# Editing a minibinder against a ferritin-like domain-containing protein from Bacillota

Target sequence: MEQNNSNYQMHNNQQLQMEFEGLKQAVQGEMNDGLFYNYLISKAPTDEEKVILSAIKEEELRHSKQFEGIYRDFTGMGIKTDGYEKFEIPTSYFSGIKNALFNELRDVVKYRAIRRRLPEGVYKDLVFDIITDELMHASMLNYLLTLDNKKK

Starting binder: MDAFEKLFDNFYDLLKIEYEDEDDEEDIKELEKAMLKAFVRFAKFLAKNGMPKLLKELYKAFEKMKEEFDFDEDDVKEFIKIIDEAEKQ

Predicted structure:
Amino acid sequence: MEQNNSNYQMHNNQQLQMEFEGLKQAVQGEMNDGLFYNYLISKAPTDEEKVILSAIKEEELRHSKQFEGIYRDFTGMGIKTDGYEKFEIPTSYFSGIKNALFNELRDVVKYRAIRRRLPEGVYKDLVFDIITDELMHASMLNYLLTLDNKKK
Amino acid sequence: MDAFEKLFDNFYDLLKIEYEDEDDEEDIKELEKAMLKAFVRFAKFLAKNGMPKLLKELYKAFEKMKEEFDFDEDDVKEFIKIIDEAEKQ
Repeated sequence: MEQNNSNYQMHNNQQLQMEFEGLKQAVQGEMNDGLFYNYLISKAPTDEEKVILSAIKEEELRHSKQFEGIYRDFTGMGIKTDGYEKFEIPTSYFSGIKNALFNELRDVVKYRAIRRRLPEGVYKDLVFDIITDELMHASMLNYLLTLDNKKK
Repeated sequence: MDAFEKLFDNFYDLLKIEYEDEDDEEDIKELEKAMLKAFVRFAKFLAKNGMPKLLKELYKAFEKMKEEFDFDEDDVKEFIKIIDEAEKQ
């Protein structure tokens, strides 16, 4: 009985990782986004923009932990990242905000795909809550984008 | 251009990308629900941080979205309540 248990667990573990590759990518992506927001905060020209960007950063870090929590609940494993993606330094604060805006919208698309694969209940609700935050972040970044454009 | 006009266009384009001829109607309604809740959260954030000028701009964007989407009436009431409370300050 126990002989096949280790082989069965290894096979199931590999299949679970393949099914939840999106969760692993979300954890890494949210962590990388946090680093990019640190850069934007350092370049923000007003306290108002720093407040908005800092709120986004804190929520990105929370989302990373929440996605890792889902992954761990299903797999029994932590997520190991081989390192953080280097972000490309944008040519300006304005272009950085624009890049962040499009990344938030792309995340909405990706997280809706993750959500569709989750069972009804607490995990689907948690990812819905994360999607809601991403849309709020897009709204915030759009405001910053229009504000910076007027200064030029 | 209003601060949120481009955002509304981007959200609408995002919905079109997710909307295929055979798209699940429930998935689209869930995205619309998330969009309204995002605006409610943003309104609460703006009120808490004393940003009433931006809150008025958010309200303008909300009115445009209300014309396009079938929002939950309870969420609409909550958003309007936040705006009204912020304007009294």

Every structure and effect on binding here is computed, not measured.

## Candidate 1

The binder takes tyrosine in place of Phe4, which rests on target Tyr143, and arginine in place of Phe45, which covers target Val51, Ile52, Ala55 and Met140. My guess from the prediction is that the pair greatly weakens binding, so the starting design remains the template.

The binder shifts, and Tyr4 only grazes Tyr143. Arg45 keeps Ala55 and forms a salt bridge with target Glu59, probably poor compensation for uncovering the other hydrophobic residues.

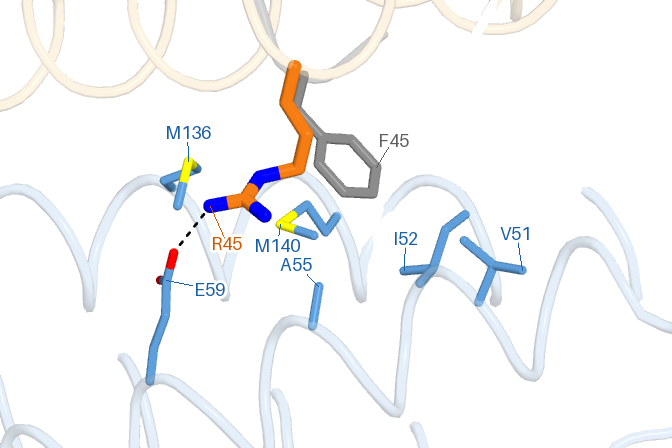
Arginine (orange) in place of Phe45 (gray), with target residues including Ile52, Glu59 and Met140 in blue. Dashes in these pictures mark polar contacts in a single prediction; the discussion ignores those that don't recur across predictions.

## Candidate 2

Helix 2 gets glutamate in place of Leu31, proline in place of Arg41 and lysine in place of Phe42. On the target, Leu31 touches Arg112, Arg41 pairs with Asp129 and Asp133, and Phe42 covers Met136, Ser139 and Met140. The predicted affinity trails that of the template.

The pose moves, positions 31 and 41 disengage, and Lys42 pairs with Asp133. Proline cannot form salt bridges and may also distort the helix.

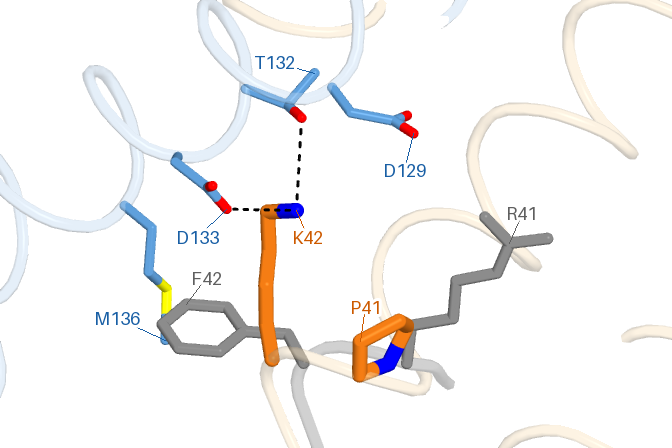
Lysine in place of Phe42 and proline in place of Arg41 near target Asp129 and Asp133, with the old binder overlaid on the new pose.

## Candidate 3

The edits are lysine in place of Arg41, the partner of target Asp129 and Asp133, and histidine in place of Lys53, which has no lasting contact from helix 3. Entry for this pair: a predicted improvement, and the new template.

Lys41 keeps both salt bridges, hydrogen-bonds to target Thr132 and touches Met136, while His53 hydrogen-bonds to target Glu48. Either edit could account for the gain.

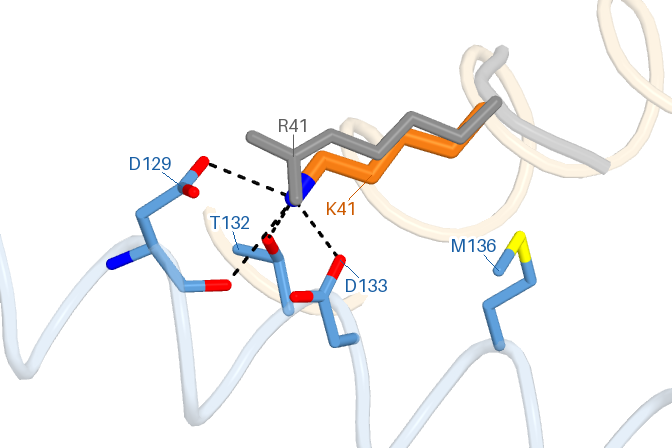
Lysine in place of Arg41, with target Asp129, Thr132, Asp133 and Met136.

## Candidate 4

This candidate has leucine in place of Phe11, glutamate in place of Asp23 and tyrosine in place of Glu57. Only Phe11, in helix 1, touches the target, at Leu135. Carrying these edits, the binder is expected to attach about as firmly, and the template stays.

Leu11 moves to target Leu105, while the other two remain out of contact. Leucine seems an adequate hydrophobic substitute.

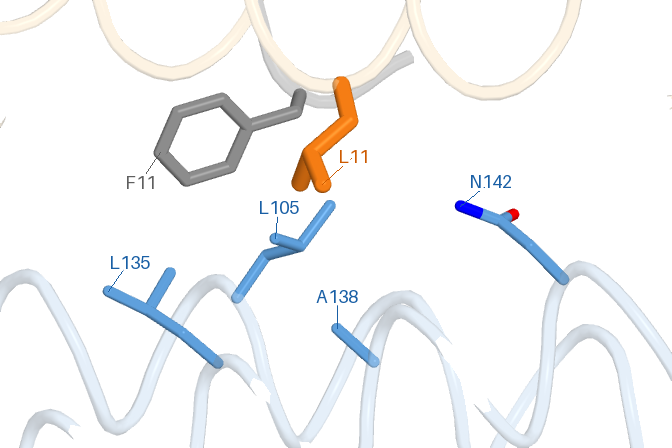
Leucine in place of Phe11, with target Leu105 and Leu135.

## Candidate 5

Next come asparagine in place of Phe11, phenylalanine in place of Ala38 and histidine in place of Met51. On the target, Phe11 meets Leu135, Ala38 meets Leu135 and Met136, and Met51 reaches Glu48, Val51 and Ile52 from a loop. The set appears highly detrimental to predicted binding.

No reliable pose emerges, so contacts cannot explain the loss. Crowding at 38 and added polarity at 11 and 51 are plausible causes.

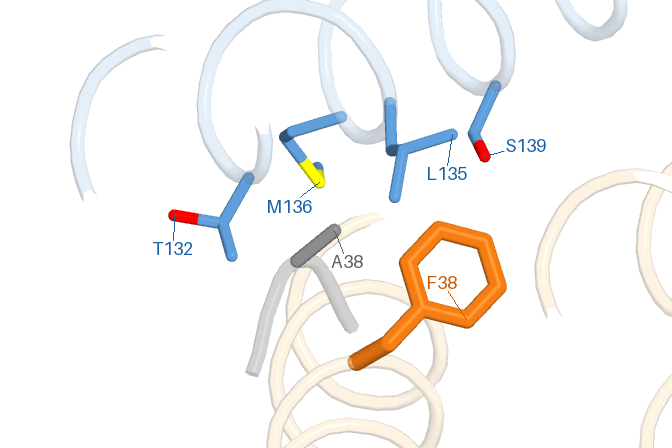
Phenylalanine in place of Ala38, with target Thr132, Leu135 and Met136.

## Candidate 6

The binder takes arginine in place of Leu7, methionine in place of Leu14 and valine in place of Ala38. Leu7 lies against target Ser139 and Asn142, Leu14 grazes target Leu105, and Ala38 faces target Leu135 and Met136. My reading of the prediction is that binding weakens sharply.

Arg7 loses Ser139, Met14 settles on Leu105, and Val38 adds target Thr132. Binder Asp27 and Leu31 lose contacts with target Arg112, so extra bulk may be disturbing how helix 2 sits.

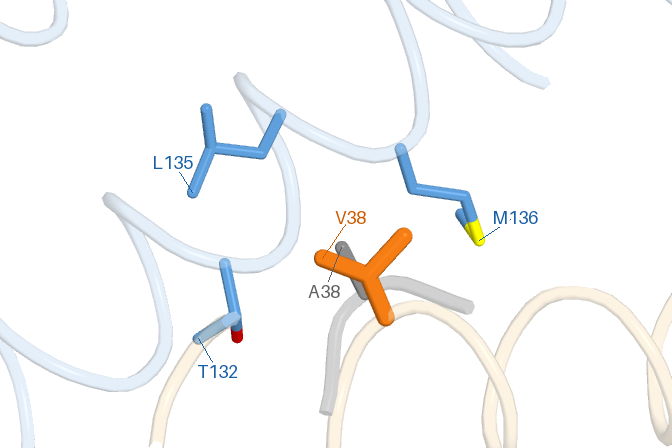
Valine in place of Ala38, with target Thr132, Leu135 and Met136.

## Candidate 7

The edits are glutamine in place of Phe4, arginine in place of Leu15 and lysine in place of Phe45. Leu15 has no stable contact, Phe4 touches target Tyr143, and Phe45 covers target Ile52, Ala55 and Met140. The computed affinity falls far below the template's.

The binder cannot be placed with confidence. Exchanging hydrophobic side chains for polar ones probably removes important packing.

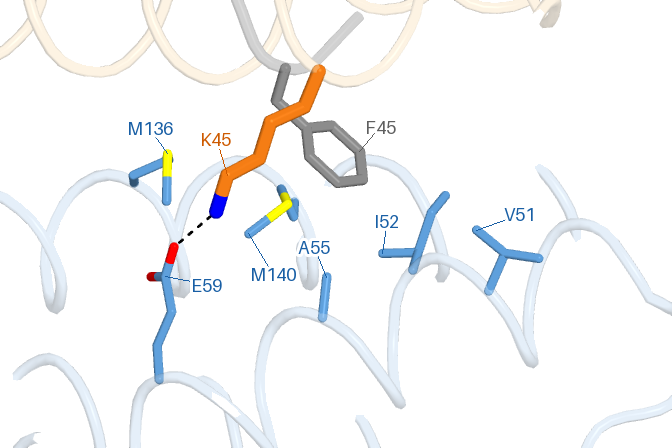
Lysine in place of Phe45, with target Ile52, Ala55 and Met140.

## Candidate 8

Here the binder has isoleucine in place of Met35, which brushes target Leu135, and valine in place of Leu54, which leans on target Tyr143. Entry for these edits: a modelled improvement on the template, and both carry forward.

Each keeps its predecessor's contact. Binder Phe45 gains target Val51, while binder Met51 loses target Ile52. These small changes do not clearly explain the gain.

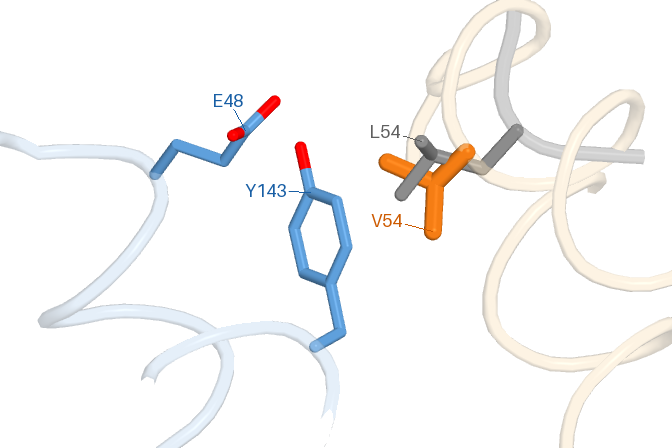
Valine in place of Leu54, with target Glu48 and Tyr143.

## Candidate 9

Leucine in place of Phe11 and glutamate in place of Asp23 return. Phe11 now touches target Leu105 and Leu135, and Asp23 sits in a loop without a partner. The edited binder is predicted to attach with roughly equal firmness, so neither edit is kept.

Leu11 meets target Leu105 and Val108, and Glu23 stays free. Position 11 apparently does not require a ring.

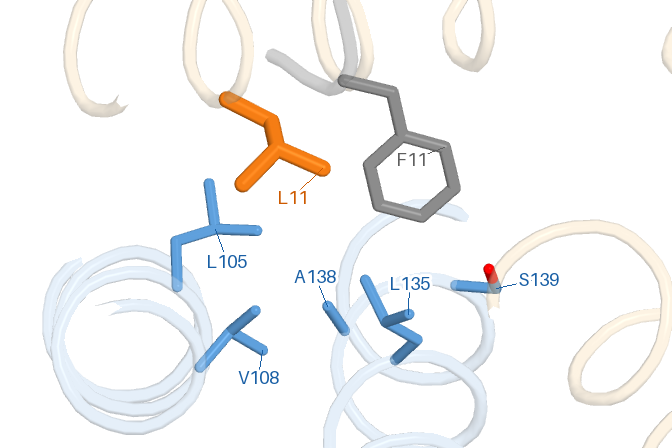
Leucine in place of Phe11, with target Leu105, Val108 and Leu135.

## Candidate 10

This candidate has tyrosine in place of Leu14, isoleucine in place of Glu22 and histidine in place of Met51. On the target, Leu14 touches Val108, Glu22 pairs with Arg116, and Met51 contacts Glu48 and Val51. The combination appears detrimental to modelled binding.

Tyr14 moves to target Phe102 and Leu105, and Ile22 forfeits the salt bridge. His51 hydrogen-bonds to Glu48 as binder His53 loses that bond, so the polar contacts likely suffer overall.

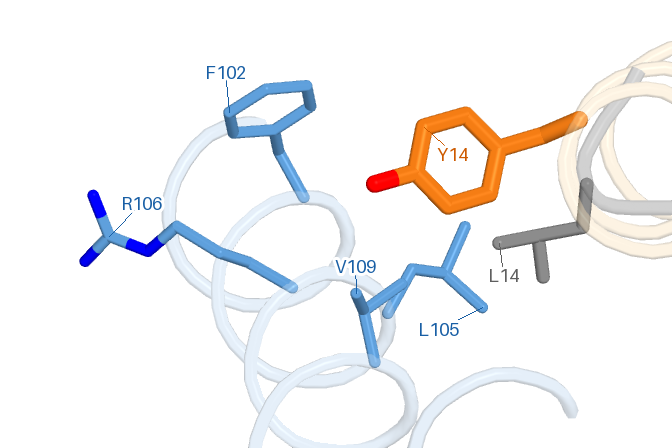
Tyrosine in place of Leu14 near target Phe102 and Leu105, with the old binder overlaid on the new pose.

## Candidate 11

The binder takes tyrosine in place of Lys41, which pairs with target Asp129 and Asp133, and phenylalanine in place of Met51, beside target Glu48 and Val51. Going by the prediction, my guess is that binding weakens.

Phe51 keeps the same neighbours. Tyr41 still lies on target Thr132 and Met136 but loses the salt bridges and hydrogen bonds, suggesting that this acidic spot needs a positive charge.

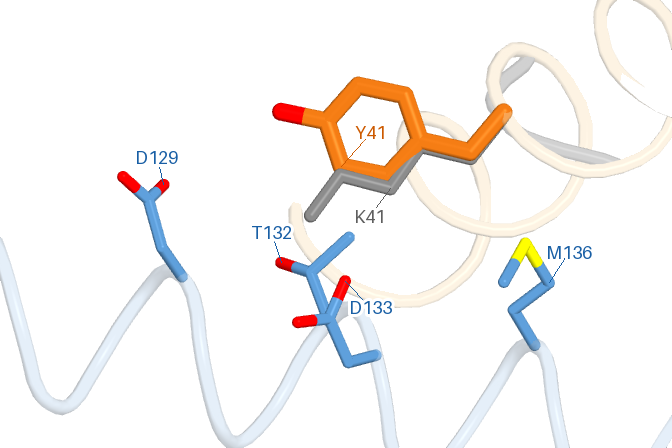
Tyrosine in place of Lys41, with target Asp129, Thr132, Asp133 and Met136.

## Candidate 12

The edits are leucine in place of Phe45, which spans target Val51, Ile52, Ala55 and Met140, and glutamine in place of Met51, which touches target Glu48 and Val51. The expected affinity trails the template's by a wide margin.

Leu45 retains only Met140, and Gln51 scarcely reaches Glu48. Covering this patch seems to take size as well as hydrophobicity, though the two effects cannot be separated.

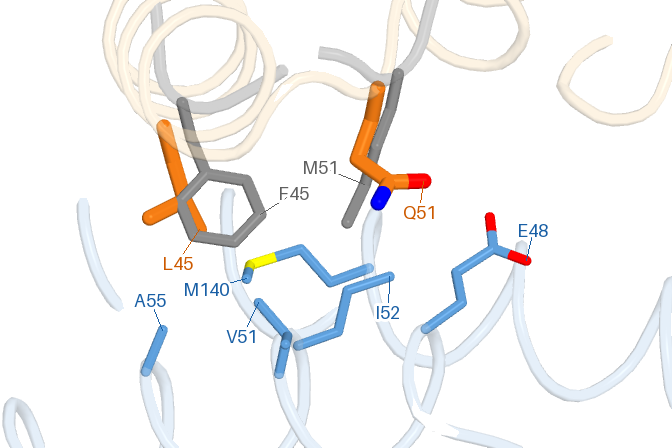
Leucine in place of Phe45 and glutamine in place of Met51, with target Glu48, Val51 and Met140.

## Candidate 13

Next are alanine in place of Phe11, tyrosine in place of Phe39 and leucine in place of Met51. On the target, Phe11 contacts Leu105 and Leu135, Phe39 skims Ser139, and Met51 meets Glu48 and Val51. Entry for the trio: a predicted regression from the template.

Ala11 and Tyr39 make no lasting contact, and Leu51 keeps only Glu48. The shorter side chains at 11 and 51 probably leave hydrophobic surface uncovered.

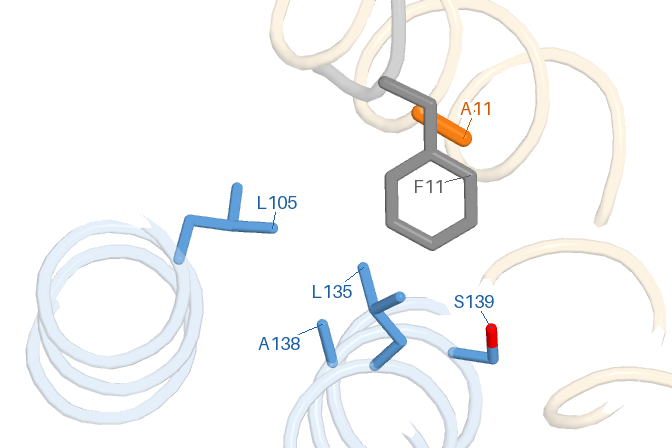
Alanine in place of Phe11, with target Leu105 and Leu135.

## Candidate 14

The binder has aspartate in place of Asn10, arginine in place of Lys41 and isoleucine in place of Val54. On the target, Asn10 touches Leu105, Lys41 pairs with Asp129 and Asp133, and Val54 meets Tyr143. Carrying all three, the binder is predicted to attach more firmly and becomes the template.

Asp10 adds a hydrogen bond to target Asn142, Arg41 preserves both salt bridges, and Ile54 additionally reaches target Glu48. The added contacts may explain the gain, but no edit is tested alone.

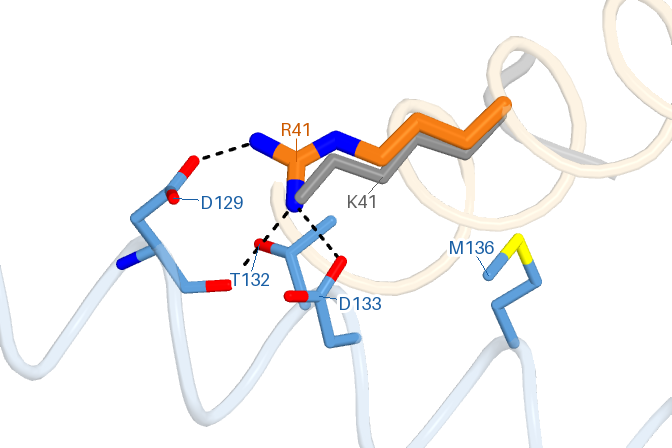
Arginine in place of Lys41, with target Asp129, Thr132 and Asp133.

## Candidate 15

The edits are tyrosine in place of Leu7, which lies against target Ser139 and Asn142, and glutamate in place of Asp23, which has no steady partner. The pair appears strongly detrimental to computed binding.

Tyr7 moves to target Leu145 and Asn149, and binder Ala3 and Asp10 lose contacts. Glu23 remains free and was tolerated in earlier combinations, so the likelier cause is the ring displacing helix 1.

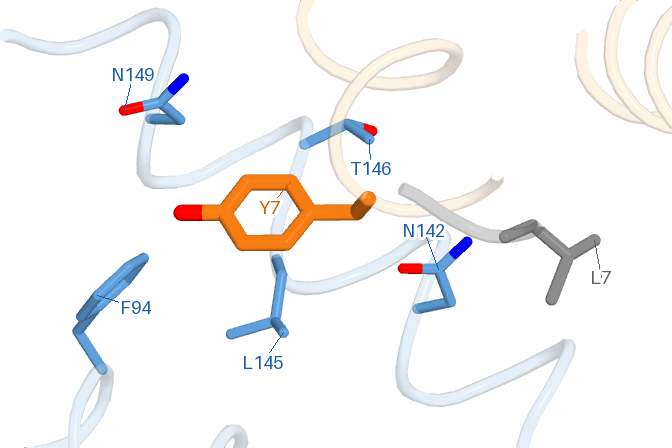
Tyrosine in place of Leu7 near target Asn142, Leu145 and Asn149, with the old binder overlaid on the new pose.

## What the predictions favor

Candidate 14 is the best design, with far better predicted binding than the start. It carries Asp10, Ile35, His53 and Ile54, with Arg41 restored.

Final binder: MDAFEKLFDDFYDLLKIEYEDEDDEEDIKELEKAILKAFVRFAKFLAKNGMPHILKELYKAFEKMKEEFDFDEDDVKEFIKIIDEAEKQ

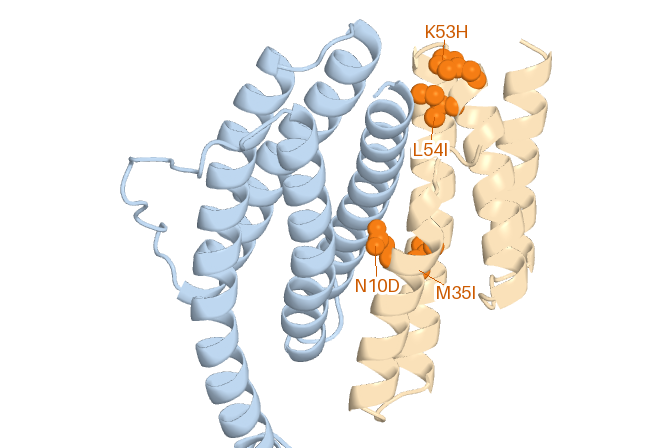
The final complex, with the target pale blue, the binder pale orange and side chains that differ from the start as orange spheres.

Because the edits come in groups, preferences at single positions are inferences. In helix 2, the predictions favor phenylalanines at 42 and 45 over the target's hydrophobic surface around Met136, Met140 and Ile52, a small alanine at 38, and arginine or lysine at 41 facing target Asp129 and Asp133.

In helix 1, they favor leucine at 7, aspartate at 10 near target Asn142, and phenylalanine or leucine at 11. Binder Met51, His53 and a branched hydrophobic residue at 54 cover the region around target Glu48 and Tyr143.

The designs predicted to fare worse point to what to avoid: extra bulk at 7 or 38, a tiny or polar residue at 11, loss of positive charge at 41, and replacement of Phe4, Phe42, Phe45 or Met51.